Mutations at the interface of an antibody Fv with a restriction endonuclease

The binder covers a surface of a Terrabacteria group restriction endonuclease in which exposed strands lie beside two helices, mixing hydrophobic side chains with charged and polar ones. All structures and binding effects here are computed, not measured, and may be mistaken.

Target: MKARHAPASNDFGADLILEGNERIVIQAKRYSSKEGIKAVQEIYSARGYYKAQTAWVITNNYFTSQAIKLAESTDIQLIDRNKLVDMILNSNNPK

Starting design: VH: EVQLVQSGAEVKKPGASVKVSCKASGYTITNHYTYWVRQAPGQGLEWIGEIFPGFGSTNFNEKFKSRATLTVDTSTSTAYLELSSLRSEDTAVYYCARGNVYSYWGQGTLVTVSS VL: DIQMTQSPSSLSASVGDRVTITCKASQNIDDSLAWFQQKPGKAPKGLIYSTDVLRSGVPSRFSGSGSGTDFTLTISSLQPEDFATYYCQQGYRTPYTFGQGTKVEIK

Folding the sequences together gives this model.
């Protein structure tokens, strides 16, 4: 799987594009407050534009209820602070 | 539409292994979390673990960590839970689930461990 | 591991009653608390996530409250279809543990 940054101009709401047996578009956010619906809306549009099969939104915080509701209806995987903390803890203490 | 269809009931002897399947349709299984939960007869829900191959994440309840293996077969869109060294207390209904808020559950797979 | 303790373990109630179920976490879980309903022979069904957010399609008689370690599920006016077992689950740190459950029975 290859990763590349989306172009800074005309990124159409994605930060990263993973190339493998299918394409994944990713938005990664570092904010001091809960991640709102805009990030989910942006990555939904990016999925269409980049003809990706899958879209993720990653934040070092939590998601608002509206972001969660949209992500469920559009099949977008959310990765919040709790998931990231667990990932860090598991990488430092692998099974 | 998202569906999770699990394999059928199993009867095992103590010391054996069981492998429960969870076939997903309506989405790409490798790019989402899949959760595993069990419920012994008359008892509460017990979280076993989770797997997200595309994100490189696998986490277990420590209780099962030495005996449980979670895998995904991308070509068949099927998640698997394998539990080894079975004991009578492993008798339970095993569920797979997915979604950011556990929106979708499989129908459950009864595993009976008896001598 | 974070332990989740529900109270009561069971209760009997009549249609129309206000029902309150509590869930206590052994450490702070912020608002990462969900509630599930389960009927016999069925998979659990999500009711509430993030402490107080109703899932789509869940009747407004269900509500959640709390923060940190102390959480409450309330059914404002119990209906016949609400007789079930209810579980809380923390989503703060793996393993994402459940409470032991609260069985709500008809009086």
């Amino acid at each position: 799987m290859k990763a590349r940054h989306a172009p800074a101009s005309n990124d159409f709401g994605a930060d990263l594009i993973l190339e493998g047996n299918e394409r994944i578009v990713i938005q990664a956010k570092r904010y001091s407050s809960k991640e709102g619906i805009k990030a989910v809306q942006e990555i939904y549009s990016a999925r269409g534009y980049y003809k990706a099969q899958t879209a993720w939104v990653i934040t070092n915080n939590y998601f608002t209820s509206q972001a969660i509701k949209l992500a469920e209806s559009t099949d977008i995987q959310l990765i919040d602070r709790n998931k990231l903390v667990d990932m860090i803890l598991n990488s430092n203490n692998p099974k | 539409e998202v569906q999770l269809v699990q394999s059928g009931a199993e009867v095992k002897k103590p010391g054996a292994s069981v492998k429960v399947s969870c076939k997903a349709s309506g989405y790409t299984i490798t790019n989402h979390y899949t959760y595993w939960v069990r419920q012994a007869p008359g008892q509460g829900l017990e979280w076993i673990g989770e797997i997200f191959p595309g994100f490189g994440s696998t986490n277990f309840n420590e209780k099962f960590k030495s005996r449980a293996t979670l895998t995904v077969d991308t070509s068949t869109s099927t998640a698997y839970l394998e539990l080894s060294s079975l004991r009578s207390e492993d008798t339970a209904v095993y569920y797979c689930a997915r979604g950011n808020v556990y929106s979708y559950w499989g129908q459950g797979t009864l595993v009976t461990v008896s001598s | 591991d974070i332990q989740m303790t529900q109270s009561p373990s069971s209760l009997s109630a009549s249609v129309g009653d206000r029902v309150t179920i509590t869930c206590k976490a052994s450490q702070n879980i912020d608002d990462s608390l969900a509630w599930f309903q389960q009927k016999p022979g069925k998979a659990p069904k999500g009711l509430i996530y993030s402490t107080d957010v109703l899932r789509s399609g869940v009747p407004s008689r269900f509500s959640g409250s709390g923060s940190g370690t102390d959480f409450t599920l309330t059914i404002s006016s119990l209906q016949p279809e609400d007789f079930a077992t209810y579980y809380c689950q923390q989503g703060y740190r793996t393993p994402y543990t459940f409470g032991q459950g609260t069985k709500v029975e008809i009086k």

Binder residues carry the prefix H: (heavy) or L: (light), and target residues have none. Numbering is sequential along each chain, not by an antibody scheme. Each mutant is made from and compared with the incumbent, the best design so far.

Mutant 1. After H:asparagine 31 to valine, H:histidine 32 to tyrosine and L:tyrosine 92 to asparagine, predicted binding deteriorates sharply. In CDR-H1, H:Asn31 hydrogen-bonds to Glu22 and Thr54, and H:His32 to Gln77, while L:Tyr92 only grazes the target. The mutant cannot be placed reliably, so no one mutation can be blamed. The starting design stays.

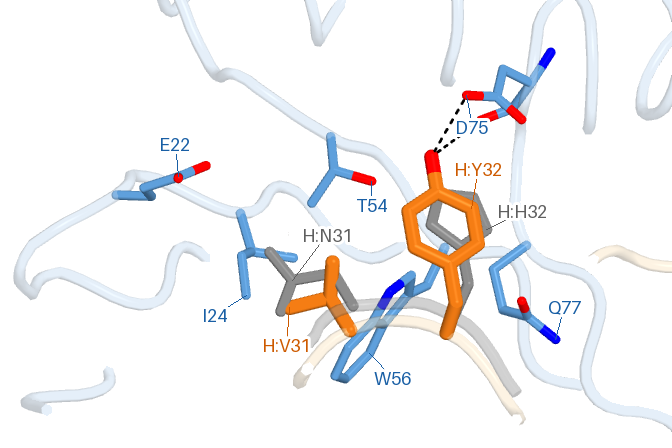
H:asparagine 31 to valine and H:histidine 32 to tyrosine near Glu22, Thr54, Trp56 and Gln77, with old side chains gray, new ones orange and target residues blue. In every panel, a dashed line is a polar contact in that particular model; some don't hold up in repeat predictions, and the text doesn't count them.

Mutant 2. For L:serine 50 to glycine, the computed call is no difference. This CDR-L2 serine just brushes Ile68, and glycine makes no stable contact. Light-chain hydrogen bonds to Tyr62 and Asn82 also disappear, apparently at little cost. The incumbent is kept.

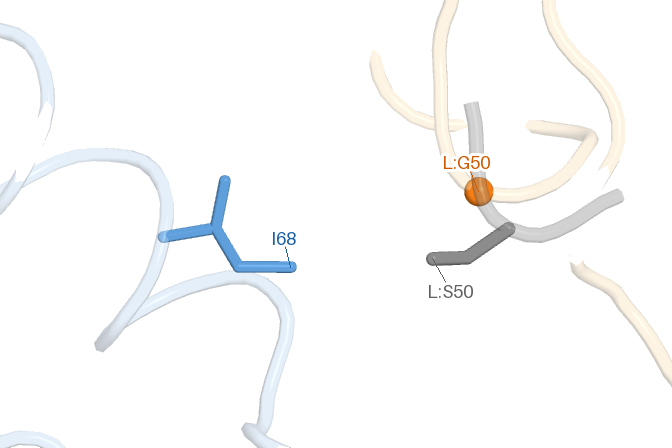
L:serine 50 to glycine beside Ile68.

Mutant 3. The predicted effect on affinity of H:glycine 99 to alanine, H:tyrosine 104 to isoleucine and L:tyrosine 49 to aspartate is strongly detrimental. The two CDR-H3 residues lie at the fringe of Glu72, and the framework residue L:Tyr49 rests on Ile68. Aspartate would suit that hydrophobic contact poorly, but without a dependable model of the complex the cause is unresolved. All three are dropped.

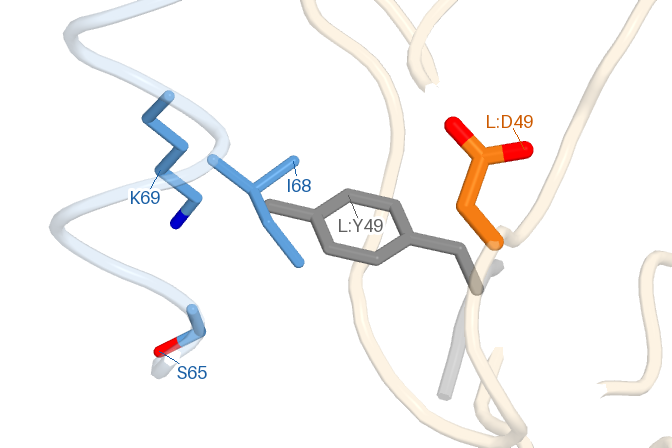
L:tyrosine 49 to aspartate near Ser65, Ile68 and Lys69.

Mutant 4. After H:asparagine 100 to serine, L:aspartate 30 to phenylalanine and L:tyrosine 96 to leucine, modelled binding deteriorates. H:Asn100 in CDR-H3 hydrogen-bonds to Glu72, Gln77 and the backbone of Ile76 and Leu78, a network that the shorter serine does not reproduce. The light-chain mutations remove hydrogen bonds to Tyr62 and Asp86. Any of these losses may contribute, and the incumbent stands.

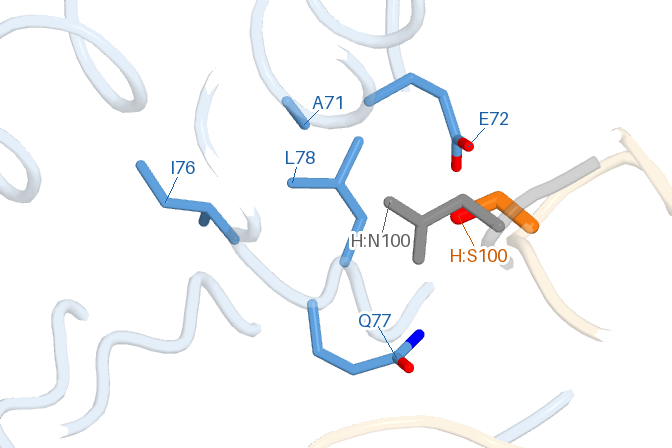
H:asparagine 100 to serine near Glu72, Ile76, Gln77 and Leu78.

Mutant 5. For H:glycine 54 to leucine, the predicted call is much worse. Leucine packs against Trp56, which glycine hardly reaches, but its CDR-H2 neighbours rearrange: H:Phe52 leaves Gln77 and gains Met87, and H:Phe55 leaves Ile79. A side chain this large probably crowds the loop, despite the new contact. It is not retained.

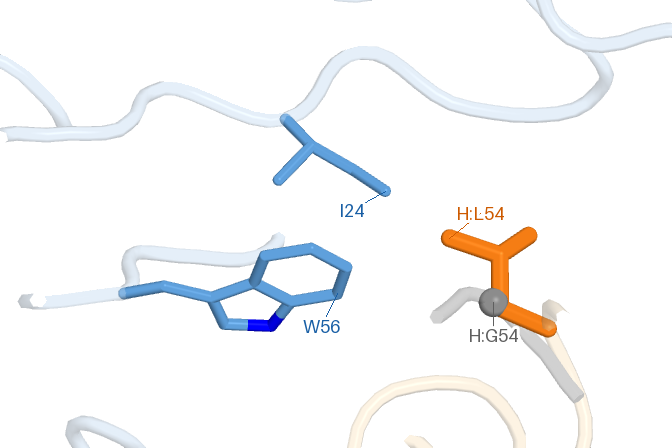
H:glycine 54 to leucine near Ile24 and Trp56.

Mutant 6. The expected effect on affinity of H:threonine 28 to valine is beneficial. At this edge of CDR-H1, threonine skims Glu22 and Thr54, and the similarly shaped but nonpolar valine skims Asp75. H:Ile29 gains packing on Gln53 and H:Phe52 on Met87, while H:Asn31 loses its bond to Thr54. Valine's own contacts do not explain the gain, which may reflect a reseated loop. This mutant becomes the incumbent.

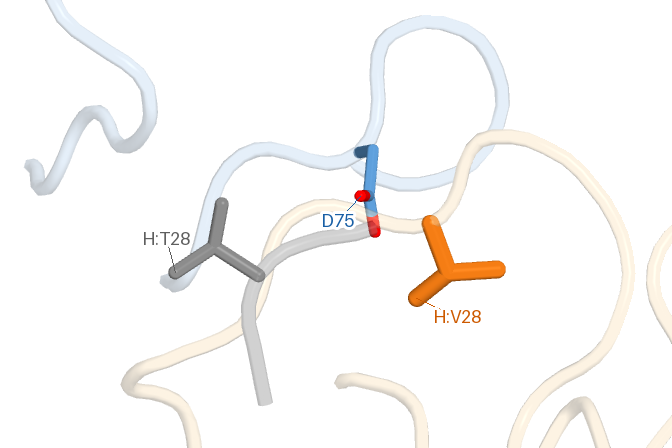
H:threonine 28 to valine near Asp75, with the earlier binder laid onto the new pose.

Mutant 7. After H:asparagine 59 to lysine, H:glycine 99 to isoleucine and L:aspartate 30 to isoleucine, predicted binding deteriorates greatly. In the incumbent, H:Asn59 lies against Asn90, H:Gly99 grazes Glu72 and L:Asp30 hydrogen-bonds to Tyr62. No credible pose emerges for the mutant. As in mutant 3, H:Gly99 is replaced, hinting that CDR-H3 needs its flexibility or small size, though neither mutant isolates it. The incumbent is unchanged.

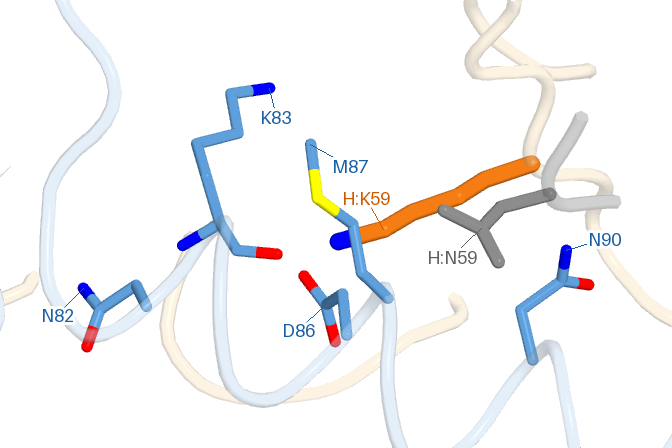
H:asparagine 59 to lysine near Asp86, Met87 and Asn90, with the mutant laid onto the earlier design's pose.

Mutant 8. For H:glycine 54 to alanine, L:tyrosine 92 to tryptophan and L:threonine 94 to serine, the computed call is better. Alanine packs on Trp56, presumably without the crowding caused by leucine. In CDR-L3, tryptophan turns a marginal contact into packing against Tyr62, a suitable aromatic partner, and its backbone bonds to Asn82. Serine keeps a hydrogen bond to Asp86 but loses threonine's packing and backbone bond there. The credit cannot be divided, and all three enter the incumbent.

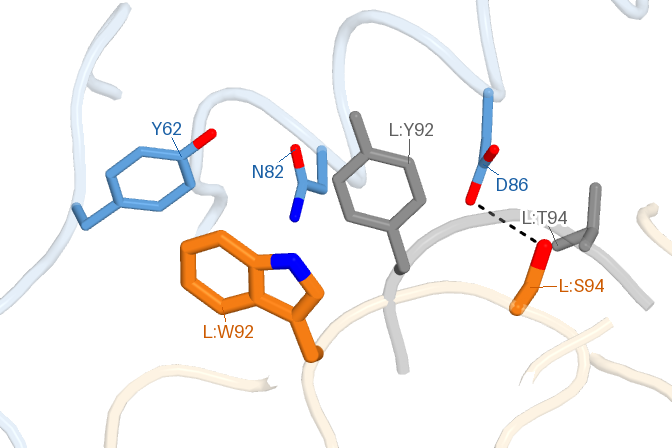
L:tyrosine 92 to tryptophan and L:threonine 94 to serine near Tyr62, Asn82 and Asp86.

Mutant 9. The predicted effect on affinity of H:phenylalanine 52 to isoleucine is detrimental. Phenylalanine spans the hydrophobic patch of Trp56, Ile79 and Met87, whereas isoleucine reaches only Trp56. The bond from H:Tyr35 to Lys83 is also lost. A side chain branched so near the backbone may cover this patch poorly. The mutation is discarded.

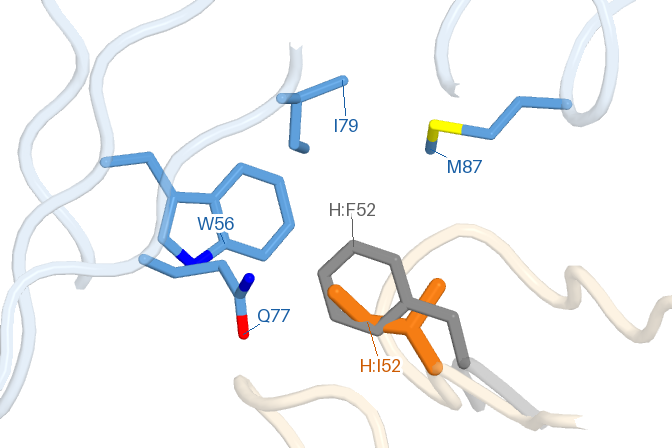
H:phenylalanine 52 to isoleucine near Trp56, Ile79 and Met87.

Mutant 10. After H:glutamate 50 to isoleucine, H:asparagine 100 to threonine and L:tryptophan 92 to proline, modelled binding deteriorates markedly. Isoleucine removes a salt bridge to Lys83, although it also ends a close approach of like charges with Asp86. Proline keeps the backbone bond to Asn82 but gives up Tyr62. Threonine, like serine earlier, loses the bonds to the Ile76–Leu78 strand, suggesting that these need the longer amide. None is carried forward.

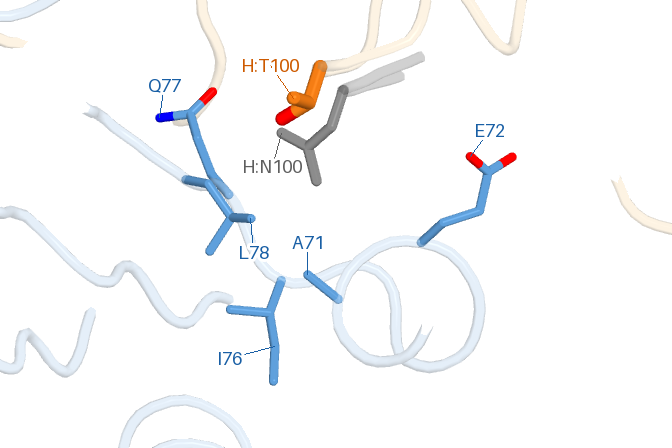
H:asparagine 100 to threonine near Ile76, Gln77 and Leu78.

Mutant 11. For L:tyrosine 96 to lysine, the predicted call is no difference. By now this CDR-L3 tyrosine makes only slight contact with Lys83 and Asp86. Lysine brings a positive charge close to Lys83, and the H:Glu50 salt bridge is lost. New packing by H:Ser103 on Glu72 and L:Arg93 on Asn82 may compensate. The incumbent remains.

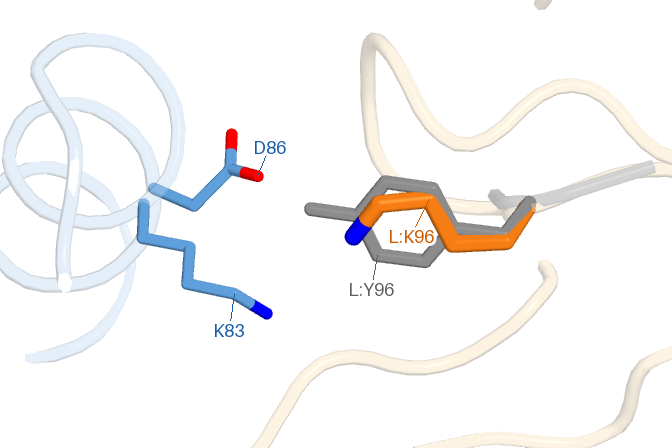
L:tyrosine 96 to lysine near Lys83 and Asp86.

Mutant 12. From H:tyrosine 33 to phenylalanine, no appreciable effect on affinity is expected. Both residues bond to Gln77 through the backbone and pack on Gln77, Lys83 and Met87, so the hydroxyl appears dispensable at this CDR-H1 position. The incumbent keeps tyrosine.

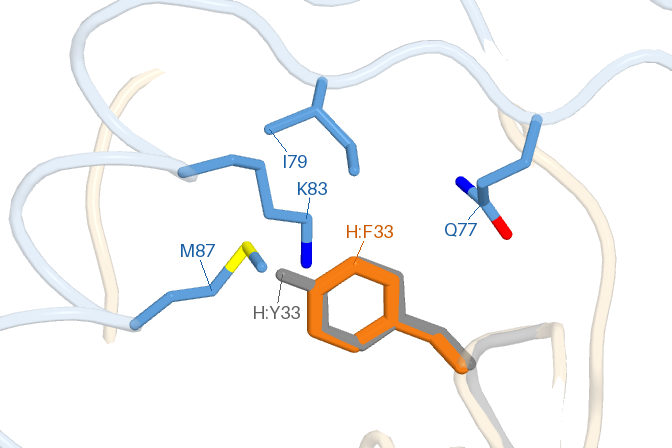
H:tyrosine 33 to phenylalanine near Gln77, Lys83 and Met87.

Mutant 13. After L:tyrosine 49 to lysine, predicted binding deteriorates steeply. Tyrosine lies against Ile68 and Lys69 on a target helix. Lysine leaves both for a salt bridge with Glu72, and the H:Tyr35 bond to Lys83 disappears. The ion pair seems a poor substitute for ring packing, consistent with the aspartate in mutant 3. Tyrosine stays.

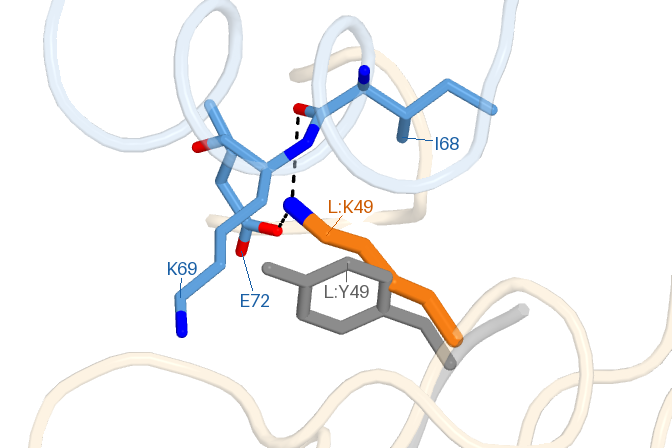
L:tyrosine 49 to lysine near Ile68, Lys69 and Glu72.

Mutant 14. For H:threonine 58 to serine, the computed call is no difference. A backbone bond from this CDR-H2 position to Asn90 fades to a light touch, and H:Asn59 loses its bond to Asp86. Neither appears essential, and the incumbent is retained.

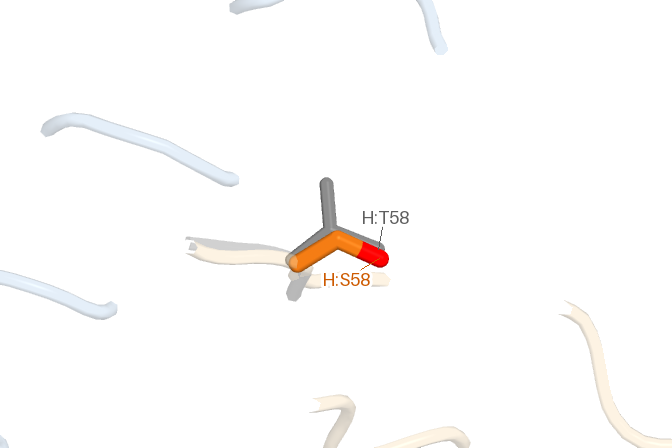
H:threonine 58 to serine, with no target residue close enough to be drawn.

Mutant 15. The predicted effect on affinity of H:asparagine 31 to glycine, H:tyrosine 33 to phenylalanine and H:phenylalanine 52 to leucine is beneficial. Glycine gives up asparagine's packing on Ile24, Thr54 and Trp56 and its bond to Thr54, but bonds through its backbone to both Glu22 and Trp56. H:Thr30 also gains a bond to Glu22. Leucine loses Ile79 yet, unlike isoleucine, holds both Trp56 and Met87. H:Phe33 preserves its predecessor's contacts and is neutral alone, so the gain probably involves H:Gly31, H:Leu52 or both. This mutant becomes the incumbent.

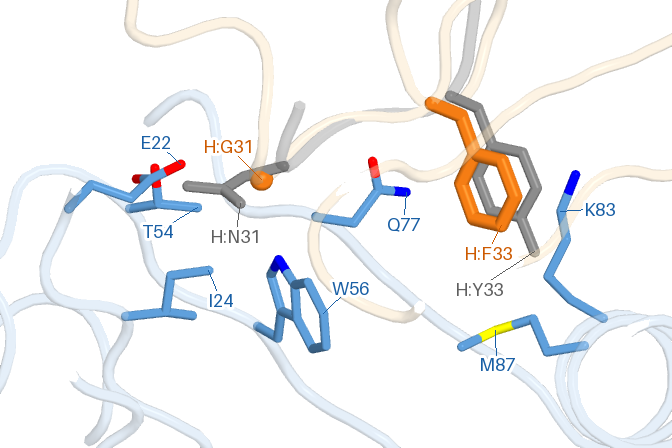
H:asparagine 31 to glycine and H:tyrosine 33 to phenylalanine near Glu22, Trp56, Gln77, Lys83 and Met87.

Mutant 15 is the best design overall, with a confidently modelled interface and far better predicted binding than the start. It carries H:Val28, H:Gly31, H:Phe33, H:Leu52, H:Ala54, L:Trp92 and L:Ser94.

Final design: VH: EVQLVQSGAEVKKPGASVKVSCKASGYVITGHFTYWVRQAPGQGLEWIGEILPAFGSTNFNEKFKSRATLTVDTSTSTAYLELSSLRSEDTAVYYCARGNVYSYWGQGTLVTVSS VL: DIQMTQSPSSLSASVGDRVTITCKASQNIDDSLAWFQQKPGKAPKGLIYSTDVLRSGVPSRFSGSGSGTDFTLTISSLQPEDFATYYCQQGWRSPYTFGQGTKVEIK

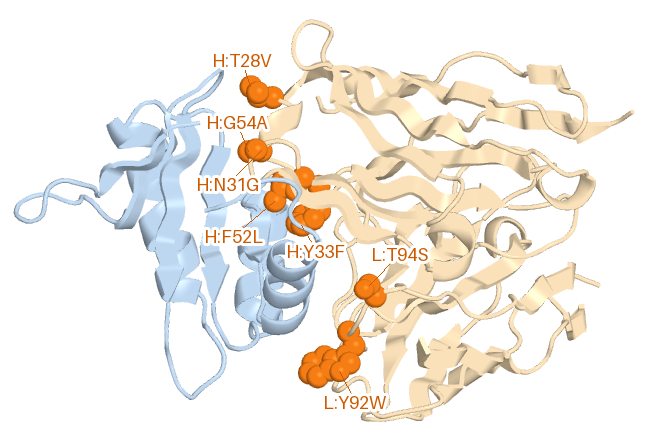
The final complex, with the target pale blue, the binder pale orange and side chains that differ from the start as orange spheres.

Against this target, the predictions favor hydrophobic cover of Trp56 and Met87, with leucine or phenylalanine at H:52 and a small residue at H:54. The best design also sets aromatic rings at H:33 against Gln77, Lys83 and Met87, at L:49 against Ile68 and Lys69, and at L:92 against Tyr62. Valine is preferred to threonine at H:28. The main polar contacts join the H:100 amide to the Ile76–Leu78 strand, the CDR-H1 backbone to Glu22, Trp56 and Gln77, H:Tyr35 and H:Glu50 to Lys83, and an L:94 hydroxyl to Asp86.

The predictions disfavor leucine at H:54, isoleucine at H:52 and charge at L:49. Replacing H:Gly99 or shortening H:Asn100 also looks unwise, although that evidence comes only from combined mutations. The substitutions tried singly at L:50, L:96 and H:58 are tolerated but offer no predicted gain.